User: How should a nanobody meet a surface that mixes oily side chains, an acid and a strong base in one patch? An oily loop suits the first but leaves the charges unanswered, while a charged loop risks sitting beside its own kind. The target is an HTH LytTR-type domain-containing protein from Cytophagales, and both chains are numbered sequentially.
Target sequence: MNHFSLSQHPGVHIGAHTRVQITEIVYCEGDRNYTHVHFVRRPKLTLSVTMRVLHERLGEQGFLRISRSAVVNLDYIAHYDSRQVILRNGLALPIARRRRKQVQSALESIF
Starting nanobody: QVQLQESGGGLVQPGGSLRLSCAASGFTSSVLLYRWYRQAPGEEREFVAFIVSDTGVTNYADSVKGRFTISRDNGKNTLYLQMNSLKPEDTAVYFCVARFPGLRFSWGQGTQVTVSS

In silico complex, binder last:
């Protein structure tokens, strides 16, 4: 991918006059009416949009909702089991019980 | 893409050790992480270990923690799996895997490890 620099793409508008490259985002964390966007190399950004709206803006491919409070960039999932995903930075995020079949099916297609 | 070639497999007695190598060539700078998987005959693939390319963070399956160590050399694009205290249940073909942005993967051909008296 780096042979086509991602800096040539305009990025995705996520709110608050902010455009980012998809590759900068690790995961999004829901907090009632706010969503926290966690990045690889910059401070987290808090947006006044719902997780659903943000997931739609990011695109259906590449990001997976694993719980009410988490949407994860699939490129940053290093491992998973029936109860959690483990990100490349070592962070473990739980998979909601009611989403386990759906999440497992999606992850099996890429692992 | 990246080309991966495993080596170092063989026959070993229970309690013995082996060191597997996986030589990587091609666009290795784009690799997000490297993995070892294994597959015994008639069984599904089993995760063994991963190492993150840029940070060196590692993780292991519970079945191998404390016995196996994943590592990389500092300049040769070579991935290692040091396997100590080997057991018959570790018998499998071992694969290294490179994962890239966009959910893309490259797999090696595999190297056979057999643990038997």
């Amino acid at each position: 991918m780096n042979h086509f620099s991602l800096s040539q793409h305009p990025g995705v508008h996520i709110g608050a006059h902010t455009r980012v490259q998809i590759t900068e985002i690790v995961y999004c964390e829901g907090d009632r009416n706010y969503t926290h966007v966690h990045f690889v190399r910059r401070p987290k950004l808090t947006l006044s949009v719902t997780m659903r709206v943000l997931h739609e803006r990011l695109g259906e491919q590449g990001f997976l909702r694993i719980s009410r409070s988490a949407v994860v960039n699939l490129d940053y999932i290093a491992h998973y089991d029936s109860r959690q995903v483990i990100l490349r930075n070592g962070l473990a995020l739980p998979i909601a019980r009611r989403r386990r079949k759906q999440v497992q099916s999606a992850l099996e297609s890429i692992f | 893409q990246v080309q991966l070639q495993e080596s170092g497999g063989g026959l070993v007695q229970p309690g013995g050790s082996l060191r597997l190598s996986c030589a990587a060539s091609g666009f290795t700078s784009s690799v997000l992480l490297y993995r070892w998987y294994r597959q015994a005959p008639g069984e599904e693939r089993e995760f063994v270990a991963f190492i993150v390319s840029d940070t060196g963070v590692t993780n292991y399956a519970d079945s191998v923690k404390g016995r196996f160590t994943i590592s990389r050399d500092n300049g040769k694009n070579t991935l290692y799996l040091q396997m100590n205290s080997l057991k018959p249940e570790d018998t499998a073909v071992y694969f290294c895997v490179a994962r890239f942005p966009g959910l893309r993967f490259s797999w090696g051909q595999g190297t056979q490890v057999t643990v038997s008296s």

Model: On the target, Leu74, Ile110 and Phe111 supply the oily surface, Asp75 the acid and Arg88 the base, with Ala78 and His79 on a neighbouring strand. The structures and the outcomes here are all computed, by predicting each complex and scoring its binding interface; none is measured. In the starting design, binder residues Leu32 and Leu33 (CDR1), Phe50 and Val52 (CDR2) and Leu103 and Phe105 (CDR3) supply packing. Binder Arg35 and Arg99 hydrogen-bond to the target's backbone, but Arg99 also lies close to target Arg88, a like charge. This design is the first "current lead", the one each mutation is made on.

User: Take those two arginines first. What happens with Arg35 to Ile and Arg99 to Tyr together?

Model: The design is inferior by the score, so the lead stays. Arg35 hydrogen-bonds to the backbone of Ala78 and packs against Phe111, while Arg99 reaches the backbone of Leu74, Asp75 and Ile77. The variant's placement is too uncertain to read new contacts. Isoleucine cannot replace arginine's side-chain hydrogen bonds, which may contribute, but the two changes are not separated.

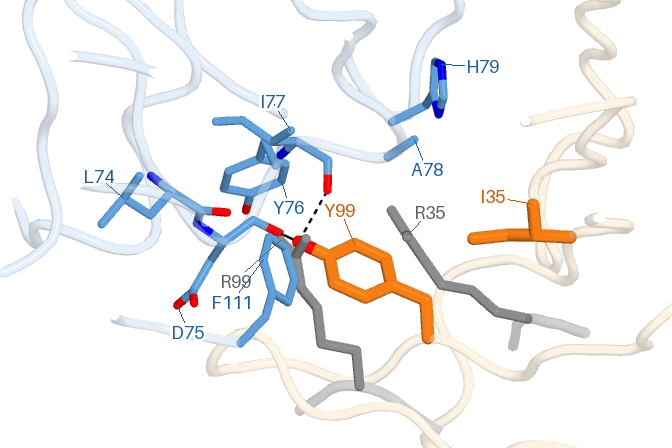
Arg35 to Ile and Arg99 to Tyr in the binder, near target Asp75, Ala78 and Phe111, with old side chains gray, new ones orange and target residues blue. Each close-up shows one of several predicted models, with close polar atoms joined by dashes; the text follows the consensus of the predictions, so the two can differ.

User: And Leu103 to Pro, in CDR3?

Model: By the score this one is inferior too, and Leu103 stays. Leucine packs on target Leu74 and Ile110, and its own backbone hydrogen-bonds to Asp75. No reliable pose shows what proline does instead. Proline is smaller and stiffens the backbone, so it probably suits this double role poorly.

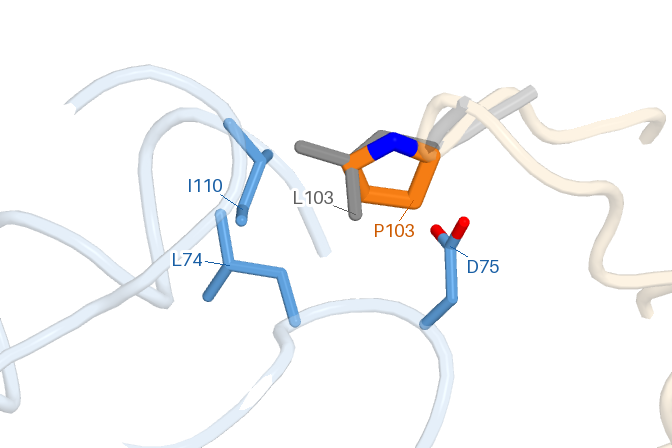
Leu103 to Pro in the binder, beside target Leu74, Asp75 and Ile110.

User: Now CDR2: Phe50 to Tyr with Val57 to Ile.

Model: Far superior by the score, so both mutations are carried into the current lead. Tyr50 packs on Ala78 and His79 just as Phe50 does. Residue 57 changes more: valine only grazes Arg88 and Gly90, whereas isoleucine packs on Asn89. The larger oily side chain may help there, but the pair arrives together and the credit cannot be divided.

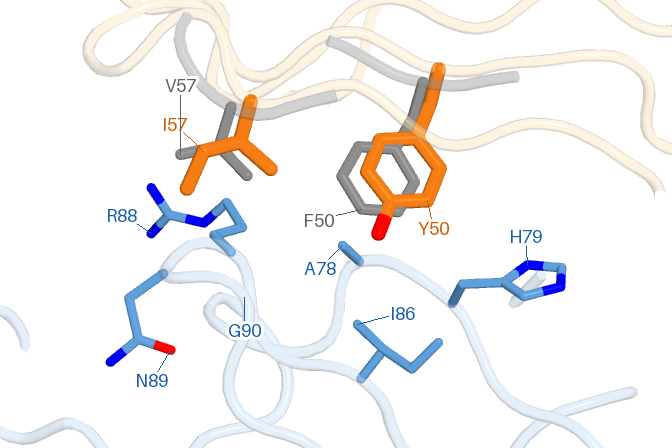
Phe50 to Tyr and Val57 to Ile in the binder, near target Ala78, His79 and Asn89.

User: On that lead, what do Leu32 to Asp, Arg35 to Asp and Arg99 to Lys do?

Model: The triple mutant is far inferior by the score and is dropped. In the lead, Leu32 packs on Asp75 and Arg88, Arg35 hydrogen-bonds to the backbone of Ala78, and Arg99 does the same with Asp75 and Ile77 while packing on Phe111. The variant has no trustworthy pose. One plausible problem is a new negative charge at position 32, next to the acidic Asp75, though Arg88 is also nearby and three changes are mixed.

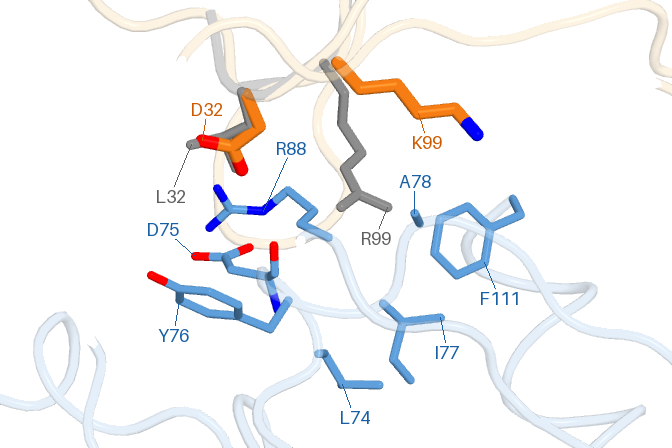
Leu32 to Asp and Arg99 to Lys in the binder, laid onto the earlier design's pose near target Asp75, Arg88 and Phe111.

User: Suppose the arginines become neutral instead: Arg35 to Phe and Arg99 to Gln?

Model: That design is far inferior by the score, and both arginines remain. The lead's hydrogen bonds from these side chains to the backbone of Ala78, Asp75 and Ile77 are at stake, and the variant's own contacts cannot be read with confidence. Phenylalanine cannot make such side-chain bonds, a possible cost on this Tyr50 background.

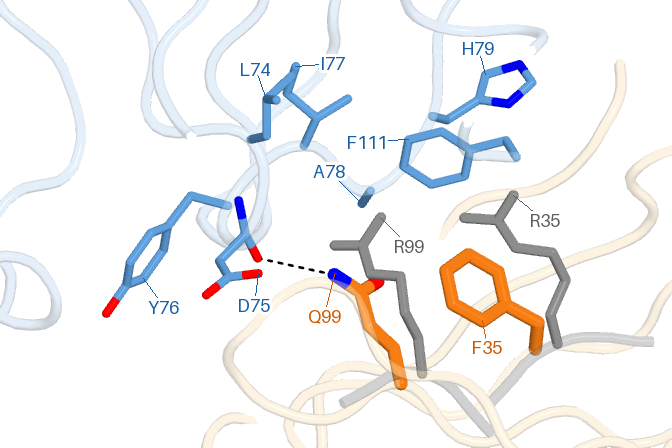
Arg35 to Phe and Arg99 to Gln in the binder, near target Asp75, Ile77, Ala78 and Phe111.

User: What about Tyr50 to Gln alone?

Model: It scores far inferior to the lead, so Tyr50 stays. Glutamine gains a hydrogen bond to the backbone of Ala78 and still packs on that residue, but gives up His79. Binder Asn59 now packs on His79 instead. Losing the aromatic ring may matter, yet these contacts do not account for so large a drop.

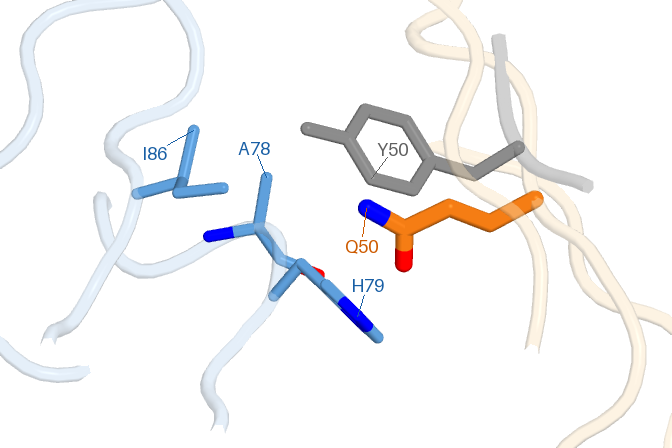
Tyr50 to Gln in the binder, near target Ala78, His79 and Ile86.

User: Val31 to Ile, in CDR1?

Model: The two designs are about level by the score, so the lead is unchanged. Neither valine nor isoleucine touches the target steadily, which fits the flat result. Arg35 picks up a hydrogen bond to His79, without a clear benefit.

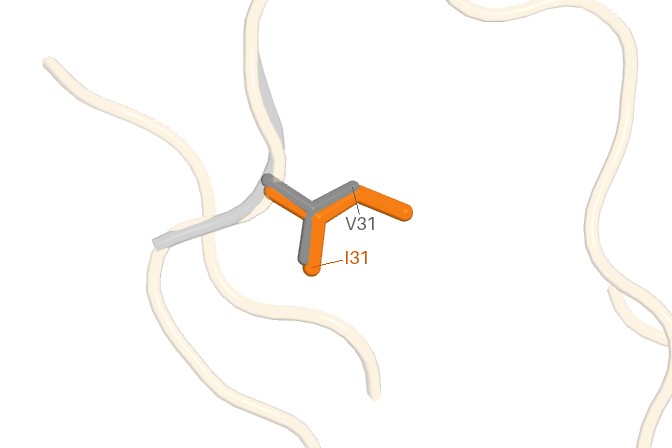
Val31 to Ile in the binder, with no target residue close enough to be drawn.

User: Then Leu32 to Phe, Tyr50 to Phe and Phe100 to Lys together?

Model: Far inferior by the score, and none is kept. Phe32 still packs on Asp75 and Arg88, Phe50 still packs on Ala78 and His79, and residue 100 only grazes Asp75 either way. The one listed loss is Leu33's packing on Arg88. That is little to explain a large drop, and no single mutation can be blamed.

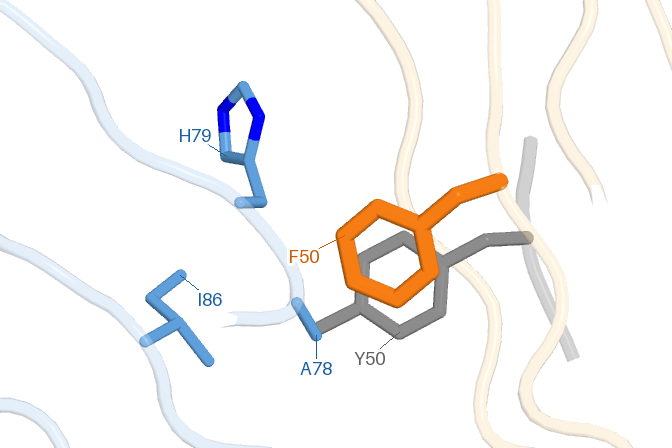
Tyr50 to Phe in the binder, near target Ala78, His79 and Ile86.

User: Val52 to Thr, Ile57 to Phe and Leu103 to Pro?

Model: This combination is also far inferior by the score. The lead has Val52 packing on Arg88, Ile57 on Asn89, and Leu103 on Leu74 and Ile110; the variant's pose is too doubtful to compare. Proline at 103 already scores worse alone on the starting design, so it may contribute here, but the other two remain untested singly.

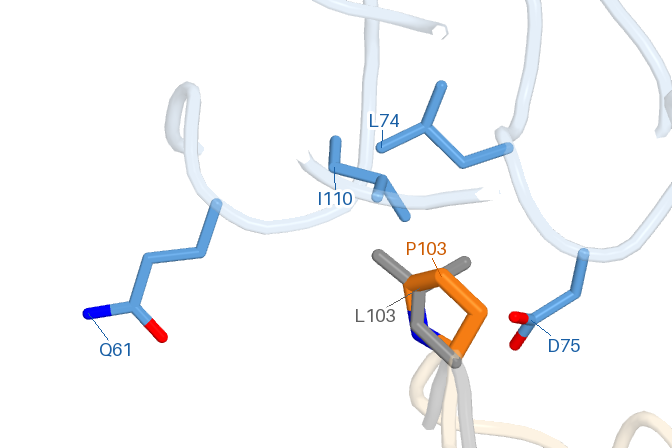
Leu103 to Pro in the binder, near target Leu74, Asp75 and Ile110.

User: The same proline, now with Tyr50 to Phe and Ile57 to Ala?

Model: The score again puts the design far below the lead, a clearly inferior result. Tyr50's packing on Ala78 and His79, Ile57's on Asn89 and Leu103's contacts all lose a dependable reading. Alanine offers much less oily surface than isoleucine, a possible cost, but the proline clouds the comparison.

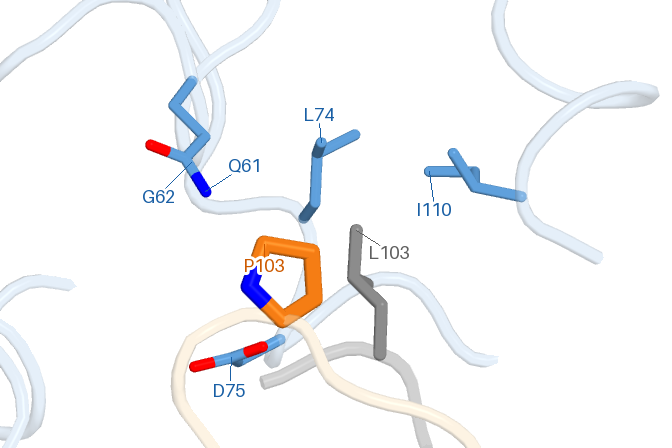
Leu103 to Pro in the binder, near target Leu74, Asp75 and Ile110.

User: Tyr50 to Asn, by itself?

Model: Superior by the score, so Asn50 joins Ile57 in the current lead. Tyrosine's packing on Ala78 and His79 gives way to a hydrogen bond from asparagine to the backbone of Ala78. Around it, Thr55 hydrogen-bonds to the backbone of Arg88, Asn59 packs on His79 and Leu103 reaches Phe111, while Leu33 loses Arg88. Glutamine makes the same bond to Ala78 yet scores far worse than tyrosine, so the bond alone is no explanation; asparagine's shorter side chain may let its neighbours settle better.

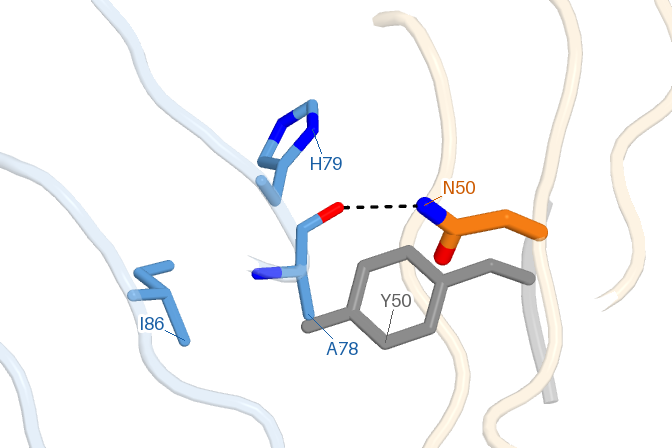
Tyr50 to Asn in the binder, near target Ala78, His79 and Ile86.

User: On the Asn50 lead, try Val31 to Ile, Arg35 to Phe and Arg99 to Gln.

Model: The triple mutant is superior by the score, and all three mutations carry forward. With Asn50 in place, Arg35 only grazes Ala78 and Phe111; Phe35 packs on Phe111. Gln99 gives up a backbone hydrogen bond to Ile77 and firm packing on Phe111, but also removes the positive charge near Arg88, which may help. Leu33 regains Arg88, Leu103 loses Phe111, and Ile31 still touches nothing steadily. The same changes at 35 and 99 score far worse on the Tyr50 lead, so their value seems to depend on the surroundings.

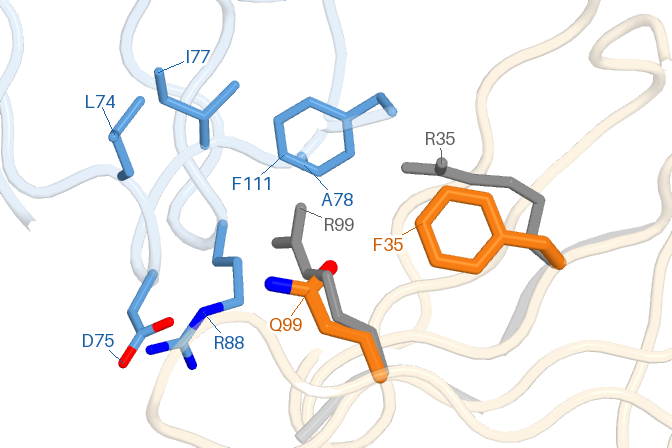
Arg35 to Phe and Arg99 to Gln in the binder, near target Asp75, Ile77, Arg88 and Phe111.

User: Now Phe35 back to Arg, with Gln99 to Val and Phe105 to His?

Model: That is far inferior by the score, so the lead holds. Arg35 still packs on Phe111, and residue 99 goes from light touches to no steady contact. The clearest loss is at 105, where phenylalanine packs on Ile110 and Phe111 but histidine only brushes Ile110. Histidine is more polar and probably suits that oily spot less, though the trio cannot be untangled.

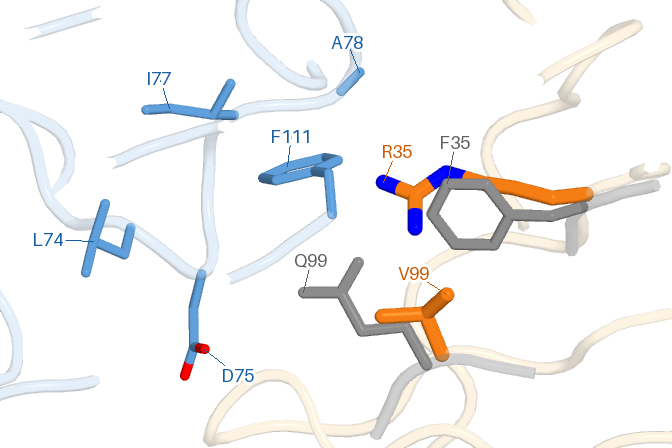
Phe35 to Arg and Gln99 to Val in the binder, near target Ala78 and Phe111.

User: Asn50 to Phe with Gly102 to Arg?

Model: The pair scores far inferior to the lead. Asn50's hydrogen bond to the backbone of Ala78 and the bond from Gly102's own backbone to Asp75 can no longer be placed with confidence. Arginine is far bulkier than glycine and may crowd the loop, but the effects are not isolated.

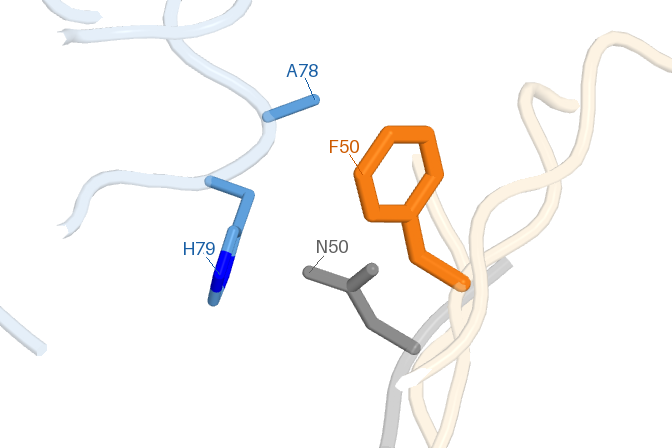
Asn50 to Phe in the binder, near target Ala78 and His79.

User: Asn50 to Phe with the milder Ile57 to Val?

Model: This too is far inferior by the score, and Asn50 and Ile57 remain. Asparagine's bond to Ala78 and isoleucine's packing on Asn89 are the contacts in question, with no firm pose for the variant. Phenylalanine cannot make the side-chain hydrogen bond, which may hurt on this background.

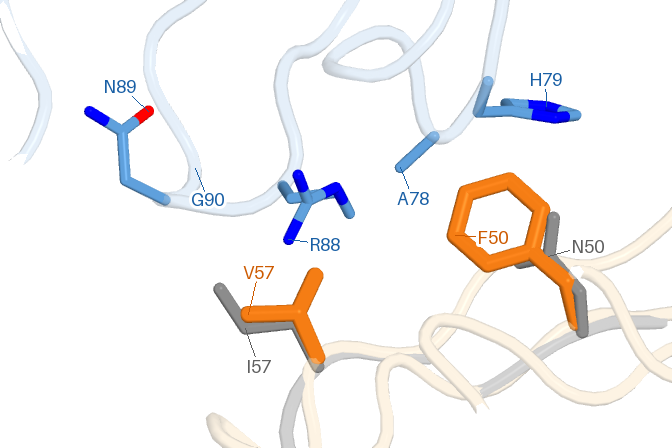
Asn50 to Phe and Ile57 to Val in the binder, laid onto the earlier design's pose near target Ala78, His79 and Asn89.

User: Asn50 to Phe, Gln99 to Arg and Pro101 to Leu?

Model: Far inferior by the score, despite several new contacts. Phe50 packs on Ala78, His79 and Ile86, Leu101 packs on Asp75, and Arg99 bonds to the backbone of Asp75 and Ile77 while returning close to Arg88. But the whole pose shifts: Leu32 loses Asp75, Phe35 trades Phe111 for Ala78, and Tyr37 loses its hydrogen bond to the backbone of Phe111. Those losses may outweigh the gains.

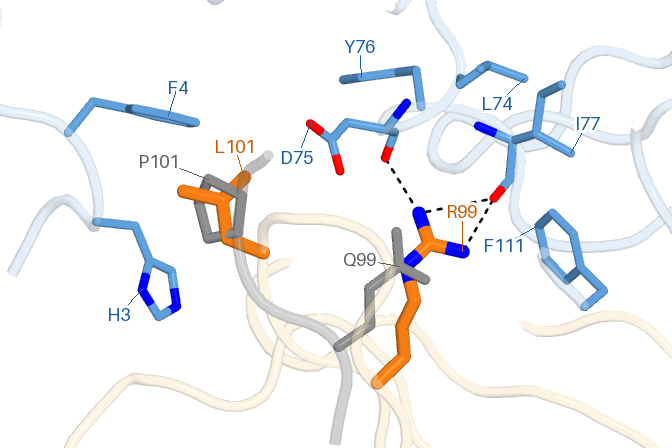
Gln99 to Arg and Pro101 to Leu in the binder, near target Asp75, Ile77 and Phe111.

User: And Asn59 to Leu?

Model: Inferior by the score, so Asn59 stays. Asparagine packs on His79; leucine packs on His79, Ala78 and Ile86. More oily contact does not bring a better result, and the contacts do not show why.

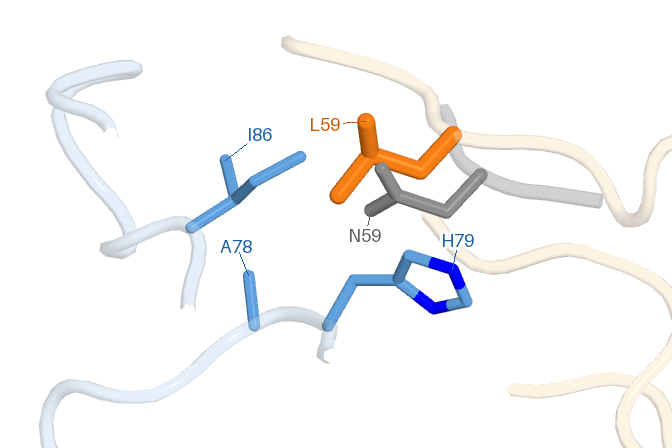
Asn59 to Leu in the binder, near target Ala78, His79 and Ile86.

User: Which design finishes best, and how does it differ from the start?

Model: The current lead does, far superior to the starting design by the score. It carries Val31 to Ile, Arg35 to Phe, Phe50 to Asn, Val57 to Ile and Arg99 to Gln, and its predicted interface is confident.
Best design: QVQLQESGGGLVQPGGSLRLSCAASGFTSSILLYFWYRQAPGEEREFVANIVSDTGITNYADSVKGRFTISRDNGKNTLYLQMNSLKPEDTAVYFCVAQFPGLRFSWGQGTQVTVSS

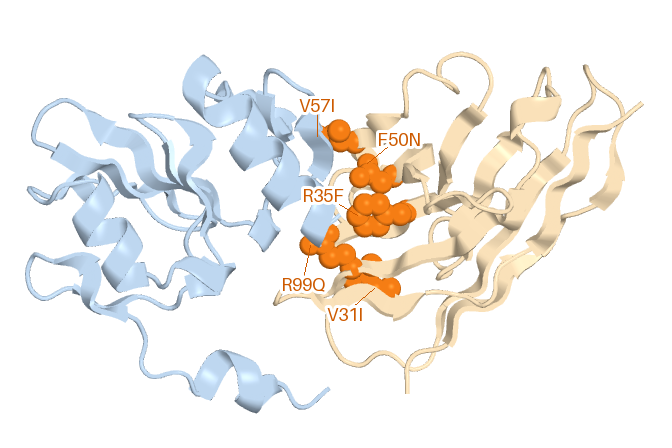
The whole final complex, with the target pale blue, the binder pale orange and the side chains that differ from the start as orange spheres.

User: So what does this target want from a binder?

Model: The predictions favor oily side chains where the target is oily: Leu103 against Leu74 and Ile110, Phe105 against Ile110 and Phe111, and, beside Asn50, Phe35 against Phe111. Proline at 103 is best avoided, since it scores worse even alone; the case against histidine at 105 rests on a mixed design. Leu32, Leu33 and Val52 pack around Arg88, with Leu32 also meeting Asp75, and changes tried at 32 and 52 fare badly only in company.

Position 50 wants a short polar side chain, asparagine, to bond with the backbone of Ala78. Glutamine fares far worse on the earlier lead, and every later return to phenylalanine fails, though always with other changes. Nearby, Ile57 on Asn89 looks better than the alternatives tried, again without isolation, while Asn59 is better left alone than made oily.

Near Arg88, neutral Gln99 avoids a like charge, but it is favored only together with Phe35 and Ile31 on the Asn50 background. Gly102 and Leu103 meet Asp75 through their own backbones, so the loop's shape probably matters as much as its side chains. The broader lesson is to judge a mutation in its surroundings, and not to count contacts as proof of a better design.